Side-chain substitutions in a minibinder against a Streptomyces methyltransferase

The target is an isoprenylcysteine carboxylmethyltransferase family protein from Streptomyces.

Target sequence: MAYGLEARWALRQRHRNRSRPPQPLAEDRRSTYVVLAALTLGHVGAAALLRRSGTARLTGDRAANTLIALPGVWAGLALRHWAVASLGEHFRSTVDLRPGQPVVRTGPYRYLRHPSYAGGLIVIACAGFCLDHLPAHLVLTGGALAGSLYRIHAEDTVLTSALGADYADYAARTARLIPGIW

Starting minibinder sequence: MSEEEKLFYIHFEFLLYFAKENGGRYSKVVLFEMLLFKASSSKSENSKKIFKKILKLYKKILFN

Here is the predicted structure of the unmutated complex.
């Protein structure tokens, strides 16, 4: 659901439009397990570190840490929502292309291949400030990052297989998560 | 209910009980992750049903 939306949507649209059976359903299910496992391990690791000494505190003020987190959480939620709202338009335009027609890019997909994961990572990384504990924050964020990196790799593989040269051209012109970097 | 939907419900069920045992700092992290799931669920009726179940569980565990 939260993770893998781009690949699931693309496979459903490709299947509907081309009368082919869905090919990598097992890989999609496996990557969902991997993402949830990584995130769960991040949560458990963060909580284990919170039970230890408080010597790694950030501010010592839970209200201040929440106020620091909120702008990032709001931005990440907005990006996730924007990505979900744009998803059907983006992949419909990509799948319906004829040879030689340019790919139409919509919403956040104009800049990023995986804006929903970017939104999710922003939410989790900023929510980590509420822990007021730098090691726990890093472990939580690391779990989310590891799961997202695995899923991004799996989705790029699936989308390349499903969309071929159209996706390859789009991928050459867009970043995965961070515009201008990766 | 699909296997993926069951996995998300089990994930949040675990996190909510875990938050109850680990205090309020952790509860806010779980709440923000629930909101992230809600943002991802806006286009699926099945996902909206799962979110409502998760929200009921949140209220039961952390406010009862």
């Amino acid at each position: 659901m939260a993770y893998g939306l781009e690949a699931r949507w693309a496979l459903r649209q490709r299947h509907r439009n081309r009368s082919r059976p869905p090919q990598p359903l097992a890989e999609d299910r496996r990557s969902t397990y991997v993402v949830l496992a990584a995130l769960t391990l991040g949560h458990v690791g963060a909580a284990a570190l919170l039970r230890r000494s408080g010597t790694a505190r950030l501010t010592g003020d839970r209200a201040a840490n929440t106020l620091i987190a909120l702008p990032g959480v709001w931005a990440g939620l907005a990006l996730r929502h924007w990505a979900v709202a744009s998803l059907g338009e983006h992949f419909r335009s990509t799948v319906d292309l004829r040879p030689g027609q340019p790919v139409v890019r919509t919403g956040p997909y104009r800049y990023l291949r995986h804006p929903s994961y970017a939104g999710g990572l922003i939410v989790i990384a900023c929510a980590g400030f509420c822990l007021d504990h730098l090691p726990a924050h890093l472990v939580l964020t690391g779990g989310a990052l590891a799961g997202s990196l695995y899923r991004i790799h799996a989705e790029d593989t699936v989308l390349t297989s499903a969309l071929g040269a159209d996706y390859a051209d789009y991928a050459a012109r867009t970043a995965r998560l961070i515009p201008g970097i990766w | 209910m699909s296997e993926e939907e069951k996995l998300f419900y089990i994930h949040f069920e675990f996190l909510l009980y875990f938050a109850k045992e680990n205090g309020g700092r952790y509860s806010k992290v779980v709440l923000f992750e629930m909101l992230l799931f809600k943002a991802s669920s806006s286009k699926s009726e099945n996902s909206k049903k799962i979110f409502k179940k998760i929200l009921k569980l949140y209220k039961k565990i952390l406010f009862n």

Every structure and binding outcome here comes from computation rather than experiment.

The first mutant puts valine in place of the binder's Leu36, Phe37 and Lys43, and tyrosine in place of Ser40. Its predicted engagement with the target fades. Val36 no longer reaches target Leu77, and several contacts with target Met1 disappear, including that of position 37. Tyr40 finds a hydrogen bond to target Ser116, apparently too little compensation. The starting design remains the incumbent, the best so far and the parent of the next mutant.

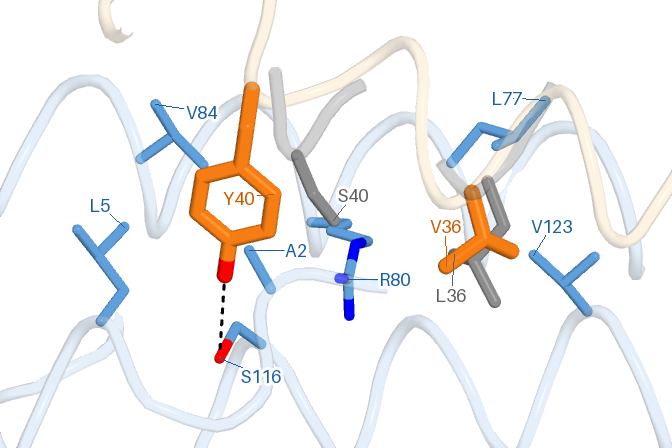
Valine in place of Leu36 and tyrosine in place of Ser40 near target Leu77, Arg80 and Ser116, with old side chains gray, new ones orange and target residues blue. Dashes in these pictures mark polar contacts in a single prediction; a bond that most other predictions lack is treated as absent in the text.

Swapping in aspartate in place of Glu33 is predicted to leave a weaker binder. Either acid hydrogen-bonds to target His43 and touches target Ile124. A shorter side chain may make that bond with poorer geometry, but the contacts do not settle the cause.

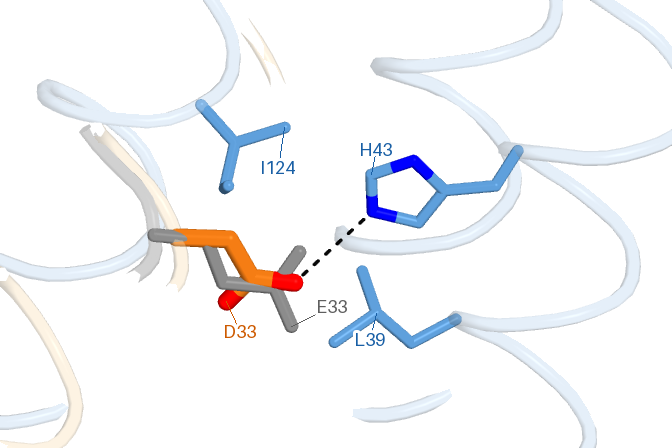
Aspartate in place of Glu33, beside target Leu39, His43 and Ile124.

With isoleucine in place of Phe32, the mutant is probably a weaker binder than the incumbent. On the binder's second helix, the ring spans target Leu70, Val73 and Ala127. Isoleucine misses Leu70, suggesting that this nonpolar patch rewards reach. Farther away, binder Glu4 loses its salt bridge to target Arg8.

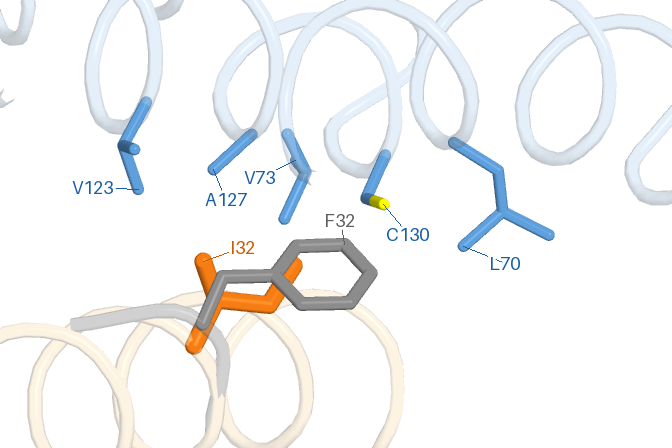
Isoleucine in place of Phe32, beside target Leu70, Val73 and Ala127.

With methionine in place of Arg25, alanine in place of Leu36, aspartate in place of Phe37 and glutamate in place of Lys43, predicted affinity moves sharply downward. No reliable bound structure emerges. Removing two large nonpolar side chains from the second helix plausibly costs packing, but no single substitution can be blamed.

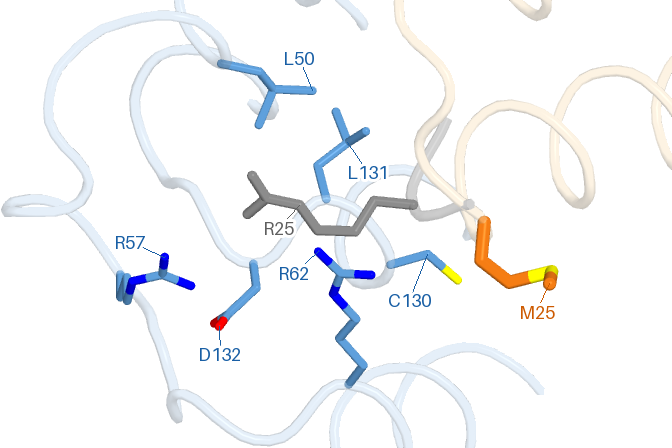
Methionine in place of Arg25, overlaid on the incumbent's pose near target Arg62 and Leu131.

Next comes tyrosine in place of Leu15, and modelled engagement fades. Leucine, on the first helix, rests against target His43. Tyrosine keeps that contact and adds target Thr40, yet binder Glu4 and Glu5 lose their contacts with target Met1, and the salt bridge to target Arg8 goes too. The larger ring may shift the helix.

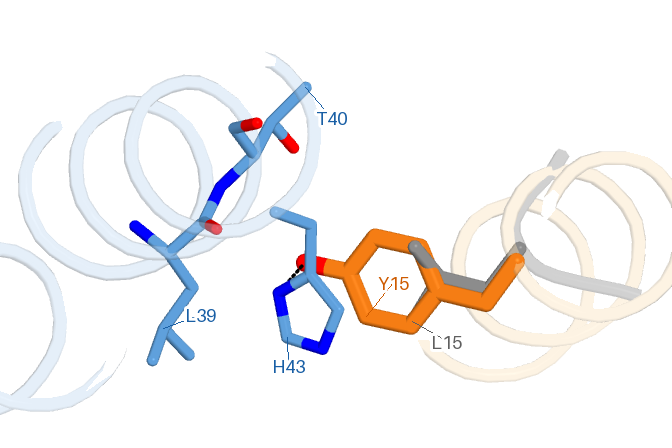
Tyrosine in place of Leu15, beside target Leu39, Thr40 and His43.

Putting aspartate in place of Glu4, leucine in place of Glu5, methionine in place of Leu15 and tyrosine in place of Arg25 is expected to leave a much weaker binder. Its placement is too uncertain to assign contacts. The changes put at risk both the salt bridge from Glu4 and the hydrogen bond from Arg25 to the backbone of target Leu131.

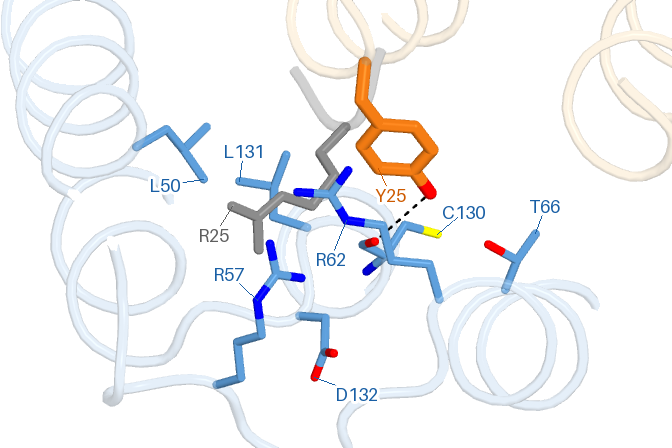
Tyrosine in place of Arg25, near target Arg62, Leu131 and Asp132.

Another mutant has isoleucine in place of Lys28, tyrosine in place of Leu36, aspartate in place of Lys43 and lysine in place of Ser47. Versus the incumbent, it is predicted to be the weaker binder. Tyr36 keeps leucine's partners and adds a hydrogen bond to the backbone of target Ser116. However, Ile28 cannot hydrogen-bond to target Thr66, Asp43 lets go of target Val84 and Ala85, and Lys47 brings positive charge near target Arg8. These costs seem to outweigh the gains.

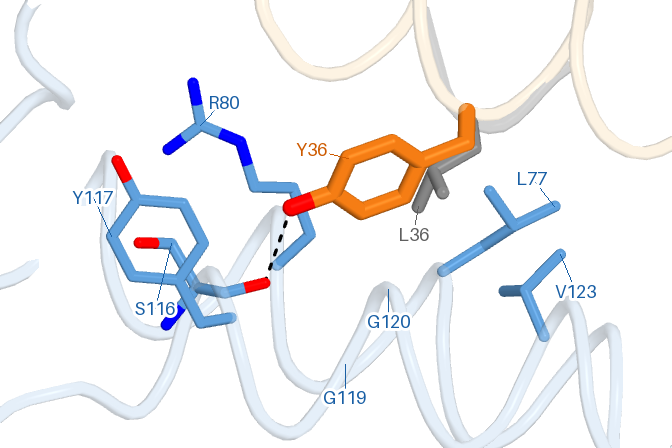
Tyrosine in place of Leu36, among target Leu77, Arg80, Ser116 and Val123.

With proline in place of His11, aspartate in place of Asn22, arginine in place of Leu36 and leucine in place of Ser42, computed affinity drops steeply. Without a trustworthy complex, we can only infer why. Proline tends to break helices and cannot make histidine's hydrogen bond to target Thr40, while Arg36 would face a like charge in target Arg80.

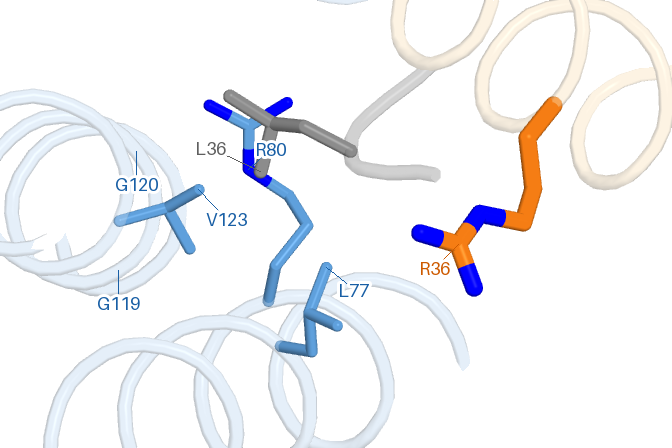
Arginine in place of Leu36, overlaid on the incumbent's pose near target Leu77, Arg80 and Val123.

Now take methionine in place of Leu7, isoleucine in place of Phe32, valine in place of Leu36 and threonine in place of Ser42. Predicted engagement fades greatly, and the binding geometry is unresolved. Ile32 is already unfavorable alone, and shrinking residue 36, one helical turn away, may thin the same nonpolar face further.

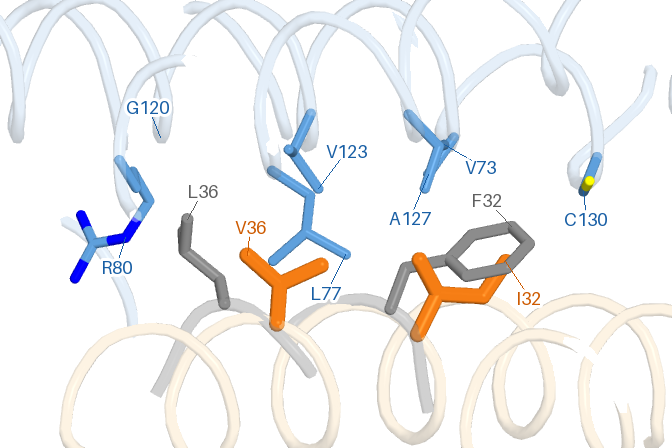
Valine in place of Leu36 and isoleucine in place of Phe32, near target Val73, Leu77 and Ala127.

Swapping in aspartate in place of Glu4, phenylalanine in place of Leu7, isoleucine in place of Glu33 and threonine in place of Ser40 is predicted to leave a far weaker binder. The new contacts cannot be read reliably. Isoleucine cannot supply glutamate's hydrogen bond to target His43, and Asp4 may fall short of target Arg8, but their shares of the loss are unknown.

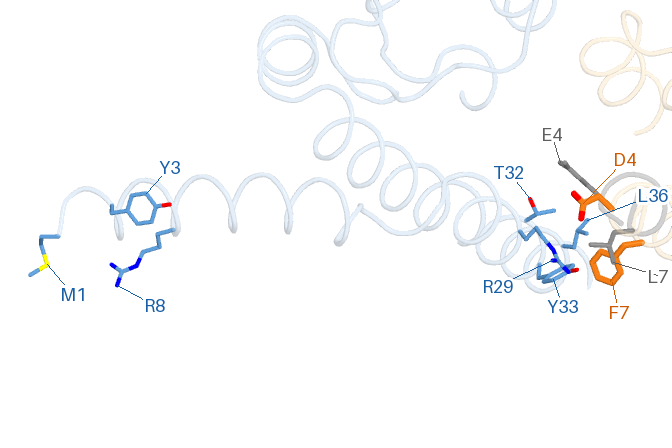
Aspartate in place of Glu4 and phenylalanine in place of Leu7, near target Arg8, Thr32 and Tyr33.

Consider phenylalanine in place of Glu4, tryptophan in place of both Val29 and Phe37, and isoleucine in place of Leu36. Against the incumbent, this mutant is computed to bind much more weakly, with no dependable docked arrangement. Phe4 cannot form a salt bridge, and tryptophan may be too bulky where Val29 meets target Leu131 and Leu140.

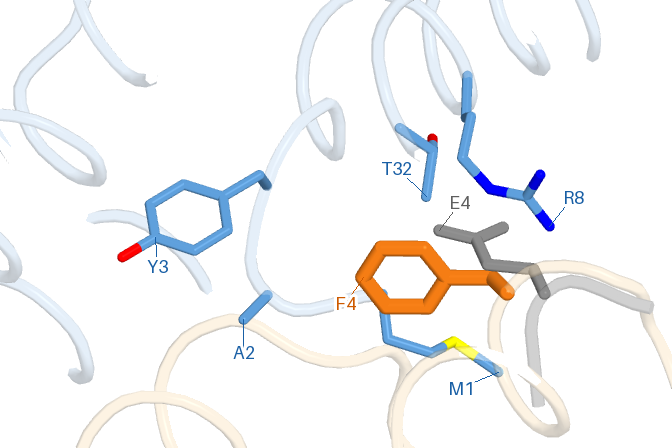
Phenylalanine in place of Glu4, overlaid on the incumbent's pose near target Met1, Arg8 and Thr32.

With leucine in place of Phe18, predicted affinity moves upward. This first-helix position trades target Val44 for His43 while keeping Ala47. Binder Tyr26 gains packing against target Ala47, Leu50 and Leu131, although some contacts with target Met1 are lost. The smaller side chain may let the two helices settle more closely onto this nonpolar surface. This mutant becomes the incumbent, and Leu18 is carried forward.

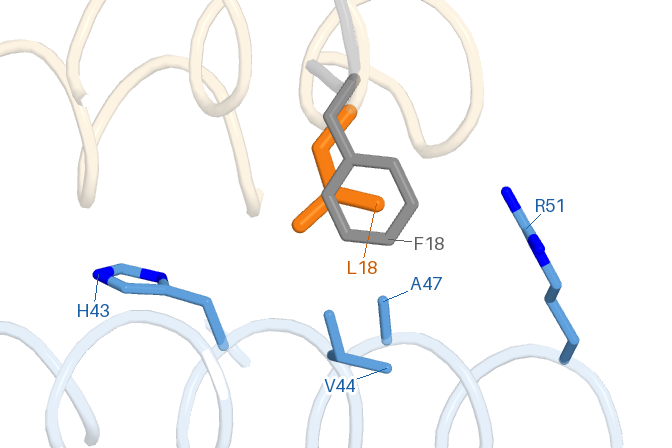
Leucine in place of Phe18, beside target His43, Val44 and Ala47.

With isoleucine in place of Leu35, engagement is expected to fade. Both isomers touch target Leu77, but binder Tyr26 loses target Ala47 and Leu50, and binder Ala39 loses target Arg80. Isoleucine branches closer to the backbone, which may disturb how the second helix sits.

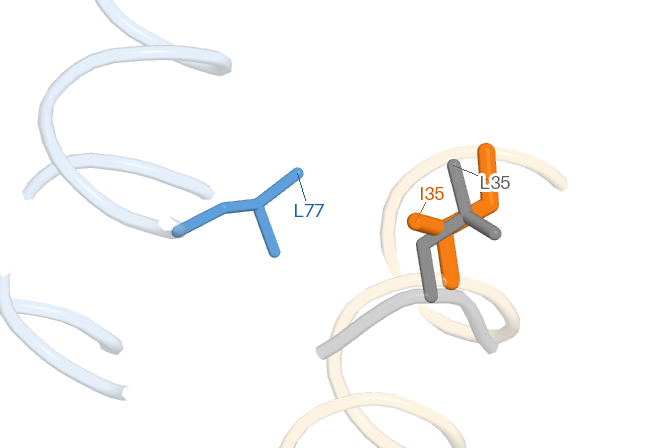
Isoleucine in place of Leu35, beside target Leu77.

Putting tyrosine in place of Phe8, proline in place of Gly24, glutamate in place of Lys28 and isoleucine in place of Ser42 is predicted to leave a stronger binder. Tyr8 keeps the ring's contacts with target Thr32 and Leu36, adds target Met1 and Tyr3, and hydrogen-bonds to the Met1 backbone. Near the start of the second helix, where proline is usually tolerated, Pro24 rests on target Arg62, whereas glycine has no stable partner.

Glu28 preserves the hydrogen bond to target Thr66, and its reversed charge allows a salt bridge with Arg62. In the binder's loop, Ile42 covers target His81, Val84 and Ala85, a patch that serine only grazes. Binder Arg25 loses its hold on target Leu131, evidently an affordable cost. No substitution is tested alone, so credit belongs to the set, and all four join Leu18 in the new incumbent.

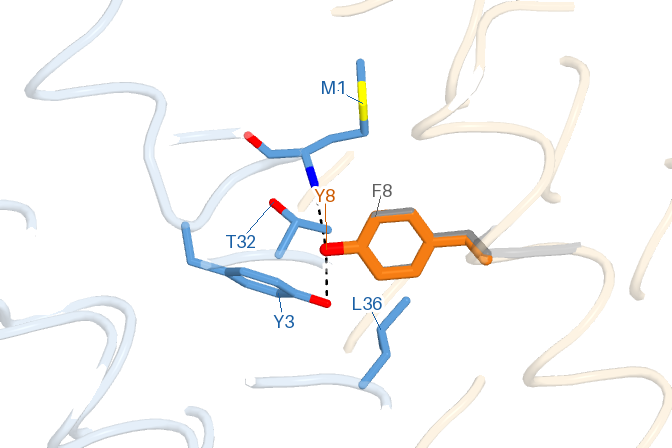
Tyrosine in place of Phe8, among target Met1, Tyr3, Thr32 and Leu36.

On this background, aspartate in place of Glu33 gives a binder predicted to be weaker than the incumbent. The hydrogen bond to target His43 survives, but packing against target Leu39 is lost, and binder Val29 parts from target Ala127. Both tests of this substitution suggest that glutamate's extra length matters.

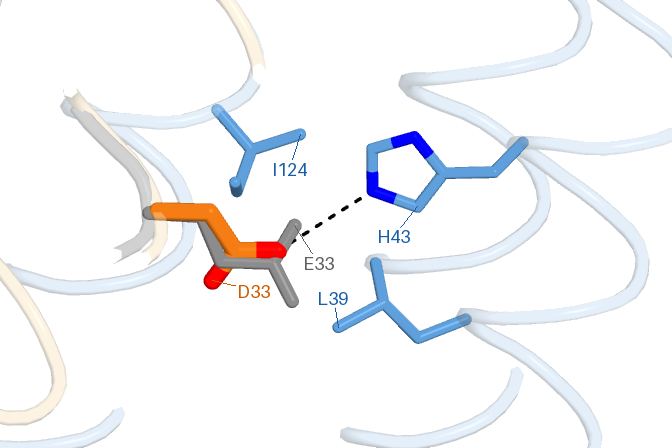
Aspartate in place of Glu33, near target Leu39, His43 and Ile124.

With methionine in place of Ser47, modelled affinity moves downward. Serine, on the third helix, only brushes target Met1, and methionine finds no lasting partner. Binder Leu18, Val29 and Ile42 lose contact with target Ala47, Ala127 and His81, respectively, so the effect appears indirect.

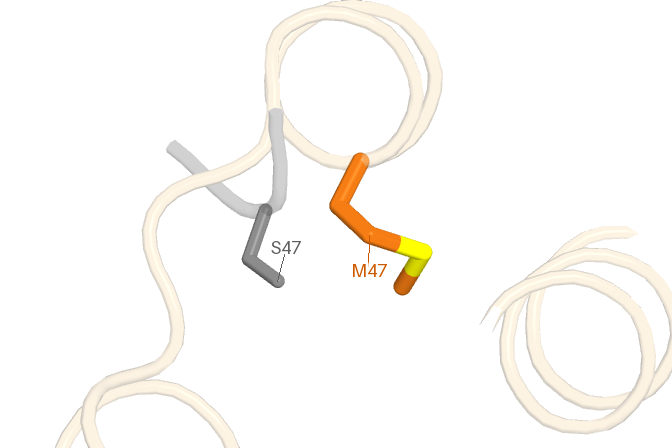
Methionine in place of Ser47, with the incumbent overlaid on the mutant's pose and no target residue near enough to draw.

The best design overall therefore carries Tyr8, Leu18, Pro24, Glu28 and Ile42. It is predicted to bind far better than the starting design, and its interface is modelled with confidence.

Final sequence: MSEEEKLYYIHFEFLLYLAKENGPRYSEVVLFEMLLFKASSIKSENSKKIFKKILKLYKKILFN

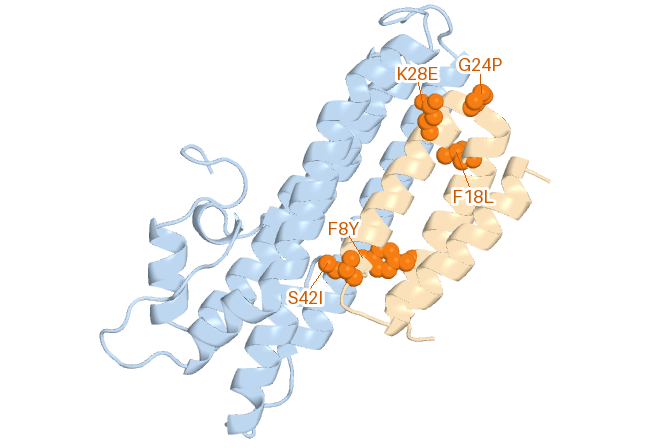
The whole final complex, with the target pale blue, the binder pale orange and side chains that differ from the start as orange spheres.

The predictions favor a binder that lays two helices of well-sized nonpolar side chains on this target. On the first, leucines at 15 and 18 suit the surface around target His43. On the second, Tyr26 and Val29 cover target Leu131, the Phe32 ring reaches target Leu70, and leucines at 35 and 36 meet target Leu77. Single substitutions support the choices at 15, 18, 32 and 35. Every mutant that replaces binder Leu36 fares worse, though always with other changes present.

Around this core, the favored designs pair Glu4 with target Arg8, His11 with target Thr40, Glu33 with target His43 and Ser40 with target Arg80. As a group, a hydrogen-bonding aromatic at 8, proline at 24, an acid at 28 and a branched nonpolar residue at 42 improve predicted binding. The predictions argue against shortening residue 33, trading the ring at 32 for isoleucine, and using tyrosine at 15, isoleucine at 35 or methionine at 47. They are least favorable for combinations that replace several established contact residues at once.